# A minibinder against muconolactone delta-isomerase

The target was muconolactone delta-isomerase, a bacterial enzyme involved in breaking down aromatic compounds.

Target sequence: MEYLTDLVTTVPEGTSPTRVDELRAAEKIRAVELAKAGHLVRLWRPPLDPGEWRSIGLFRANDEAELHEILASLPLHIWMKVTITPLTPHPNDPEYRALQAGGHLQV

The site lay mainly along a target helix, where A25, A26, I29 and V32 formed a nonpolar strip bordered by the charged R19, E22, R30, E33 and K36. Beside it ran a target loop carrying L74 and P75.

Starting binder, 74 residues: QRLFSSLSSLAALINFFRQELLLRFVRMQRASSSEERRRLYDEIRRFYEEQVAAHPEYAEEITRVFEEIERLLQ

In silico complex, binder last:
Amino acid sequence: MEYLTDLVTTVPEGTSPTRVDELRAAEKIRAVELAKAGHLVRLWRPPLDPGEWRSIGLFRANDEAELHEILASLPLHIWMKVTITPLTPHPNDPEYRALQAGGHLQV
Amino acid sequence: QRLFSSLSSLAALINFFRQELLLRFVRMQRASSSEERRRLYDEIRRFYEEQVAAHPEYAEEITRVFEEIERLLQ
């Protein structure tokens, strides 16, 4: 199942810039792992105000319990508030229609 | 309930281990010399061995996480 996530990061007061940079680098590595595992599909930046740290992600997981485990595995999760929107295919989704047209299952 | 508590403990341990491991590898990758990089790698292996020794019941999962990250960074 696919999930749209809004990931808002807030760094606690007094956190050193070095600590923030280390967690960012660790997050990058974890994101590569999740993409290779088929869990992280897309990641975008929305329009942001100065100082705002927010991303939009498309995740794939079996259910919300697995999604929460995946999100908890992100190094920056300790500083995140995440909004999750479960998604189902729209009948007019070009990807859904292409899958329906090309899906040849053995009868 | 005991099974549920055990699963929560494993997940919490694995997240702690993964995050500490990733941070230590980041510091190693940023080392300014080969000598420092080797020293930091030796510390990473010691940390891994300590976690396996402290949590023998989860040794396989701890090892899987270590090997997956190490492989990714090669």

Binder helix 1 laid L22, L23 and V26 against the target helix, with R18, Q19 and R27 around them. Binder helix 3 brought E68, L72 and L73 to the stretch from target I29 to K36. All structures and binding outcomes here are predictions from computed models, not measurements.

## The polar rim and the outer surface

With R27N and Q29V included, the binder was predicted to underperform the starting design. Binder R27 had lain against target E22 and formed a salt bridge with it, despite the like charge of nearby target R19. The shorter, neutral asparagine only grazed E22, while binder position 29 lost its faint contact with target I29. I suspect the missing salt bridge, although the substitutions were not separated. Neither was kept.

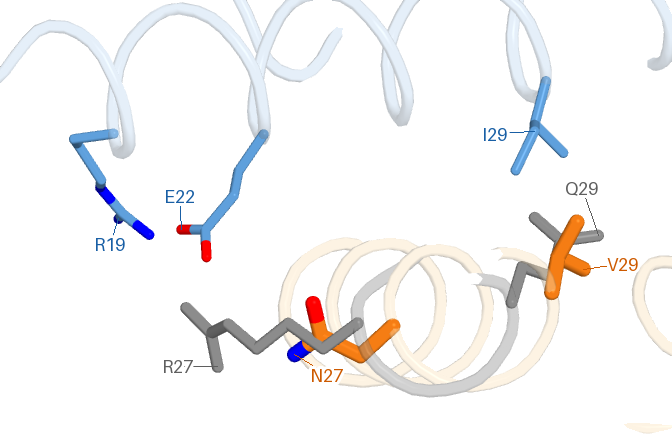
R27N and Q29V with target R19, E22 and I29, showing old side chains in gray, new ones in orange and target residues in blue. In every panel, a dashed line is a polar contact in that particular model; the discussion ignores those that don't recur across predictions.

The binder was next changed by A54K, with no net effect on predicted binding. Neither alanine nor lysine at this helix 2 position made lasting contact with the target, so the starting sequence remained the working design.

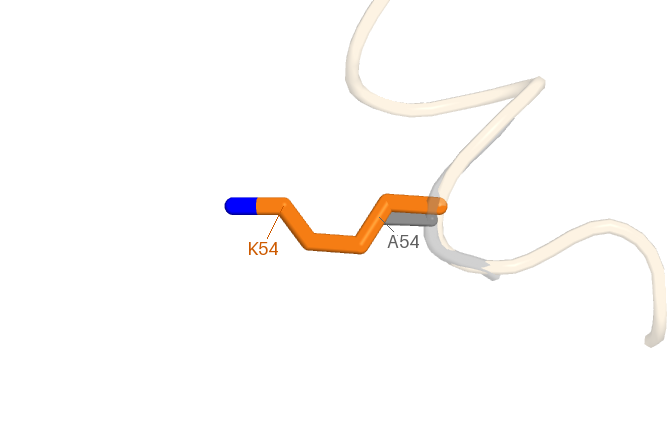
A54K, with no target residue near enough to be drawn.

Once the binder acquired L7K and E68S, the complex was expected to be more stable. Position 7 on helix 1 did not engage the target in either form. On helix 3, however, E68 had held a negative charge near target E33, and serine replaced that likely repulsion with a hydrogen bond. This seems the better explanation, though E68S was never tried alone. Both substitutions entered the working design.

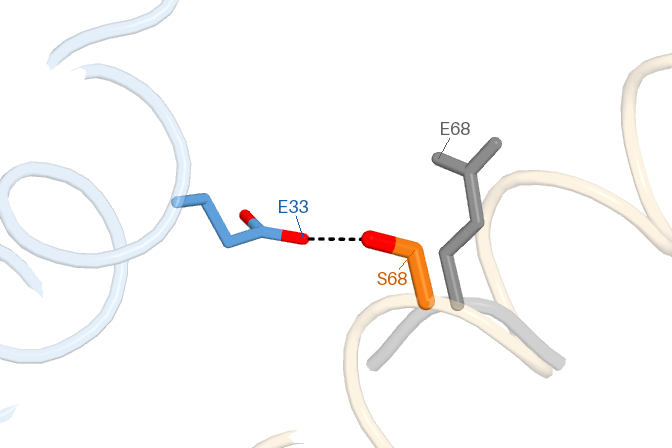
E68S with target E33.

The S68P form gripped the target less tightly in the model and was dropped. Proline has no hydroxyl to donate a hydrogen bond, and it merely brushed target E33. Binder L72 also lost target V32, and binder L73 lost target I29, which binder F25 now touched. Proline tends to distort helices, which may explain that wider rearrangement.

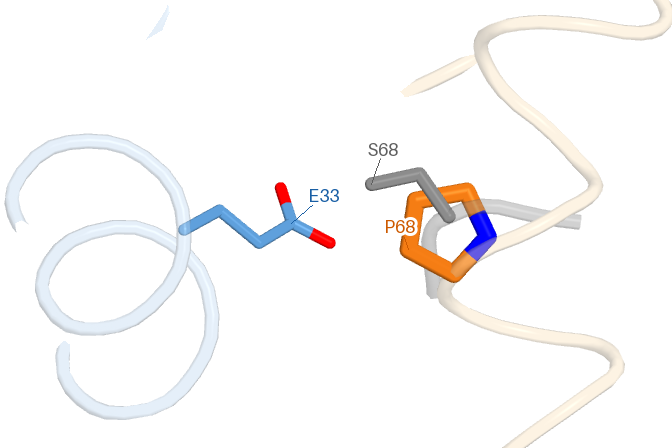
S68P with target E33.

## The nonpolar strip and its neighbours

R18Y was flagged as probably far looser than the working design. On helix 1, R18 had rested against target R30 even though both were positive. With tyrosine, the binder could not be placed reliably, so there were no new contacts to interpret. Evidently, a nearby like charge did not make this arginine expendable.

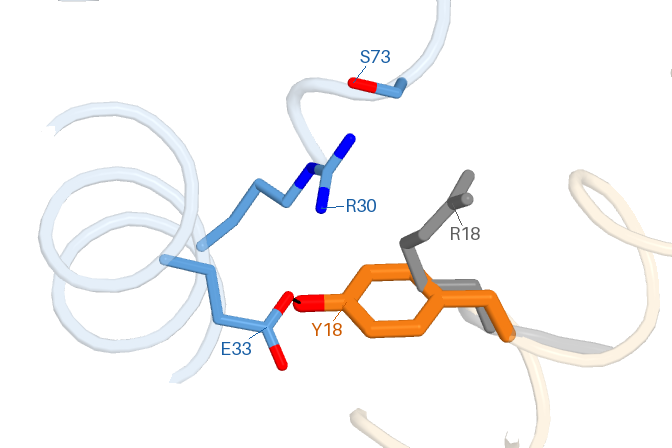
R18Y with target R30, E33 and S73.

Carrying L73F, the binder was predicted to fall far short of the working design. Both side chains reached target I29 from helix 3, but with phenylalanine, binder S68 lost its hydrogen bond to target E33 and binder L72 came away from target V32. The larger ring may have kept its own contact by displacing its neighbours.

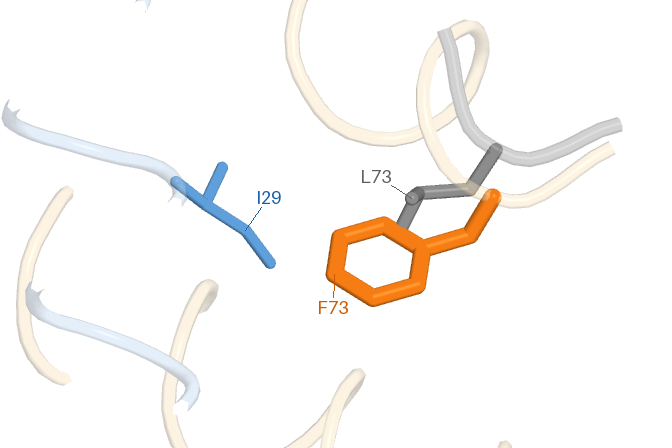
L73F with target I29, the old binder laid onto the new pose.

The next change was L22F, and a severe impairment of predicted binding followed. L22 had nestled among target A26, I29 and R30, in the middle of the helix 1 contact. The variant gave no trustworthy binding arrangement, so it is only an inference that the space was a poor fit for a rigid ring.

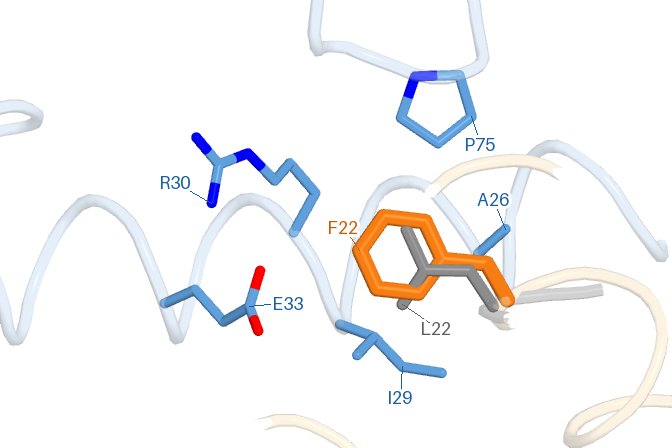
L22F with target A26, I29, R30, E33 and P75.

With L23Y on helix 1, the modelled complex was much less stable. Tyrosine lay against target E22 just as leucine had, and binder V26 gained contact there too. But binder R27 lost both its packing and its salt bridge with E22, and no longer sat near target R19. The ring may have crowded it out, echoing the loss seen in the variant containing R27N.

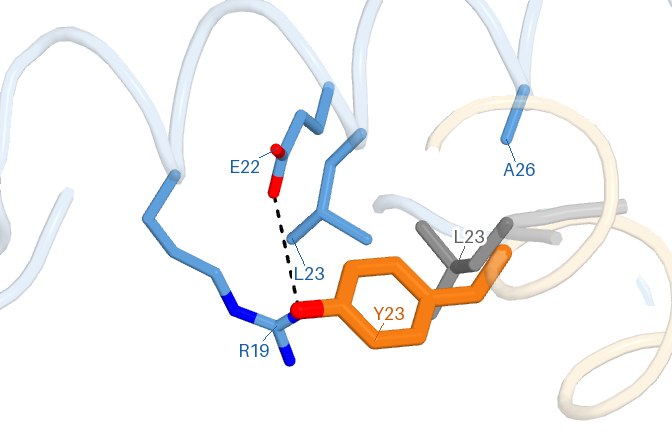
L23Y with target R19, E22, L23 and A26.

The L72W form was predicted to hold the target far less tightly. Leucine on helix 3 had touched target V32 and K36, whereas tryptophan touched target I29 and V32. Meanwhile binder L73 lost target I29, and the hydrogen bond from binder S68 to target E33 disappeared. As with L73F, added bulk seemed to disturb how the helix sat.

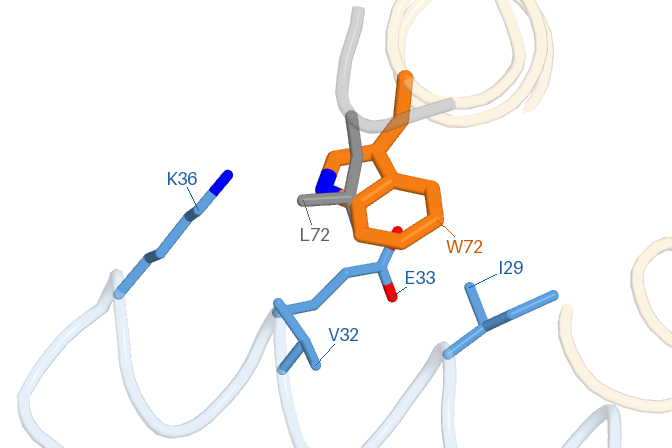
L72W with target I29, V32, E33 and K36.

R18Y together with L22V registered as probably much looser. The original residues had both leaned on target R30, with L22 also covering target A26 and I29, and the variant had no dependable placement. Because R18Y had already fared badly alone, this result said little about valine.

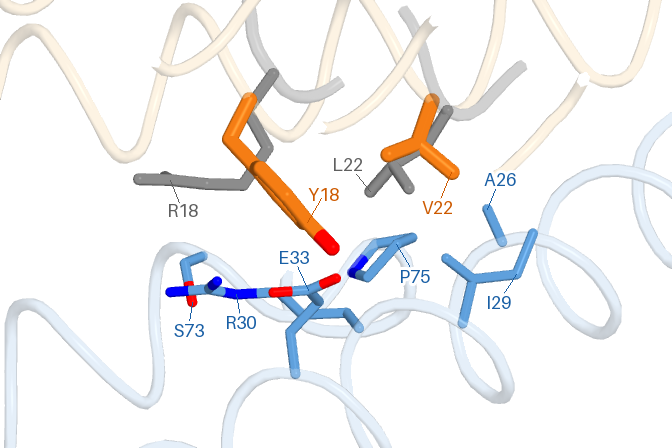
R18Y and L22V with target A26, I29, R30, E33, S73 and P75.

With S68H included, the binder was expected to trail the working design by a wide margin. Histidine, like serine, hydrogen-bonded to target E33, but binder L72 lost contact with target V32. The hydrogen bond was therefore not sufficient, and serine's small size probably helped helix 3 sit close.

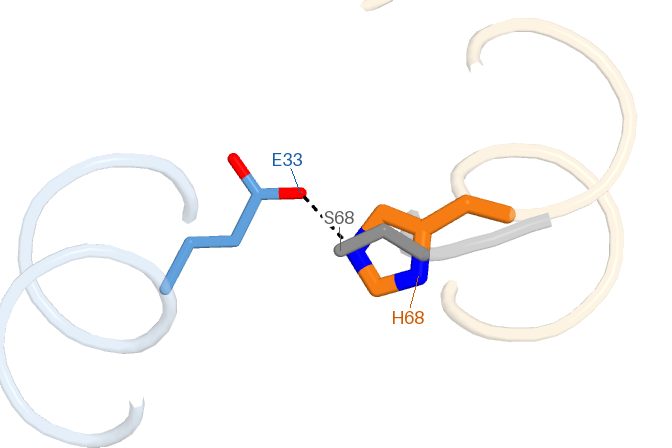
S68H with target E33.

The binder was then changed by L22V alone, and computed binding was greatly impaired. Leucine's contacts with target A26, I29 and R30 gave way to a complex too uncertain to read. Valine is shorter and less comfortable in a helix. Taken with L22F, this suggested that the position depended on leucine's shape as well as its hydrophobicity.

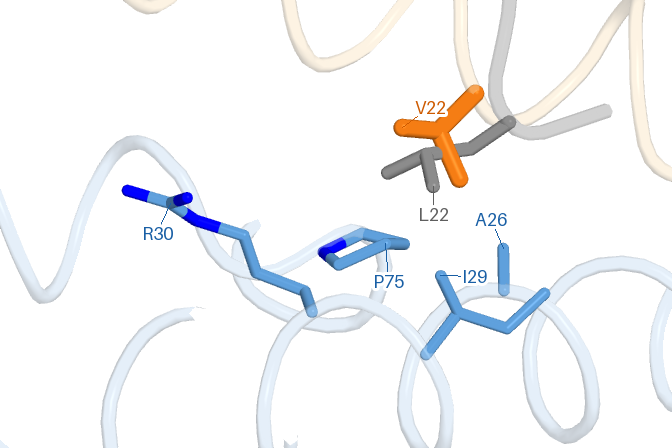
L22V with target A26, I29, R30 and P75.

When the binder acquired Q19P and V26R, the predicted complex became far less stable. Q19 had lightly touched target A72, S73, L74 and P75, while V26 had covered target A25 and A26. No convincing placement emerged for the variant. Proline could have disrupted helix 1, or arginine could have been too large and charged for the alanine patch, but the two effects could not be told apart. The working design still carried only L7K and E68S.

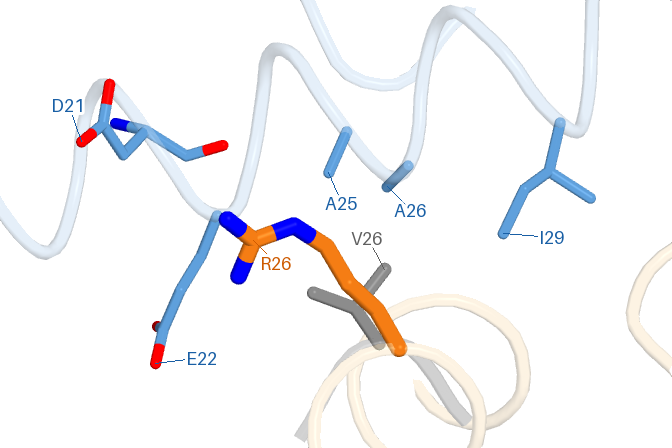
V26R with target D21, E22, A25, A26 and I29, the variant laid onto the earlier design's pose.

## Helix 3 around target E33

The L72V form gripped the target more tightly in the model and became the working design. Where leucine had touched target V32 and K36, valine settled against target I29, V32 and E33, and binder L22 gained contact with target P75. Alongside the tryptophan result, this suggested that a compact side chain here let both helices seat better. The same leucine-to-valine exchange thus had opposite effects at binder positions 22 and 72.

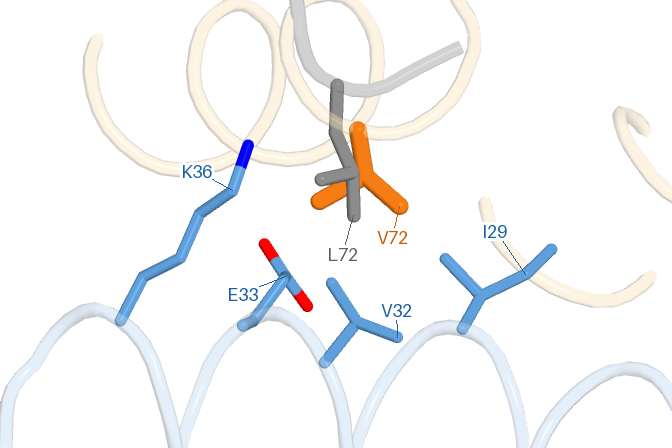
L72V with target I29, V32, E33 and K36.

I69H was flagged as probably far looser than this working design and was set aside. I69 had made a backbone hydrogen bond to target E33, and histidine both hydrogen-bonded to that glutamate and pressed against it. Binder L22 gained contact with target R30, but binder S68 lost its bond to E33, and binder V72 and R27 lost their packing with target I29 and E22, respectively. Histidine may have competed with the serine and shifted the binder.

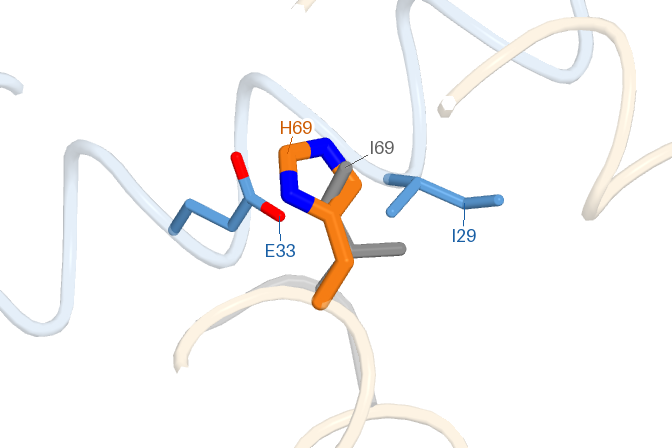
I69H with target I29 and E33.

## The periphery of helix 1

With L10R included, the binder was predicted to outbind the working design, and the substitution was kept. Leucine had made no persistent contact, whereas arginine just reached target E69. Binder L22 also lost contact with target A26. Attraction between the arginine and glutamate is plausible, but no salt bridge appeared, and so faint a contact does not fully explain the gain.

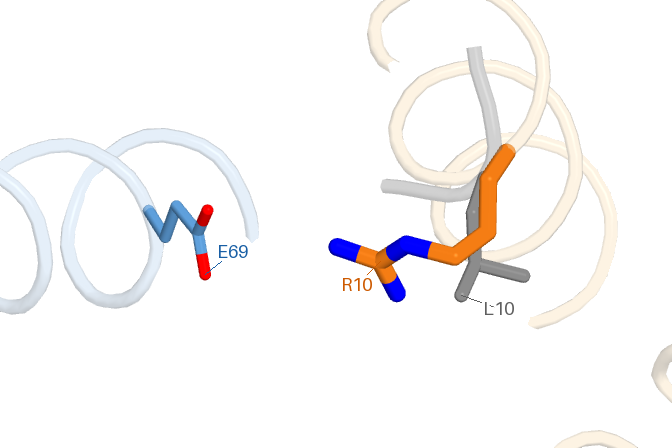
L10R with target E69.

## The interface as a whole

The best design combined L7K, L10R, E68S and L72V. It was predicted to bind far better than the start, with a confidently modelled interface.

Final sequence: QRLFSSKSSRAALINFFRQELLLRFVRMQRASSSEERRRLYDEIRRFYEEQVAAHPEYAEEITRVFESIERVLQ

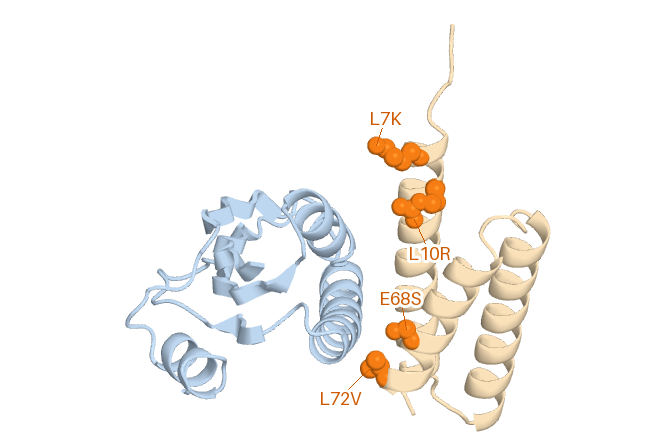
The final complex, with the target in pale blue, the binder in pale orange and side chains that differ from the start as orange spheres.

The predictions favored a closely fitted aliphatic core. On binder helix 1, L22 met target I29, R30 and P75, L23 met target E22 and L23, and V26 covered target A25 and A26. On binder helix 3, the compact V72 met target I29, V32 and E33, while L73 shared target I29.

Around that core, they favored polar partners. A small hydrogen-bond donor at binder 68 suited target E33, as did the backbone bond of binder I69. Binder R27 and R30 formed salt bridges with target E22 and D21, respectively, and the amides of binder N15 and Q19 bonded to the backbone of target A72 and S73. Arginine was also preferred at binder 10, near target E69, and at binder 18, against target R30 and S73. Binder N15 and R30 were never varied, so their value is inferred from contacts alone.

The predictions argued against aromatic bulk at binder 18, 22, 23, 72 and 73, histidine at 68 or 69, proline at 68 and valine at 22. Less directly, they disfavored an acid facing target E33 and the loss of the salt bridge to target E22. Overall, they favored modest nonpolar side chains over the target's strip, sized to leave the surrounding polar contacts intact.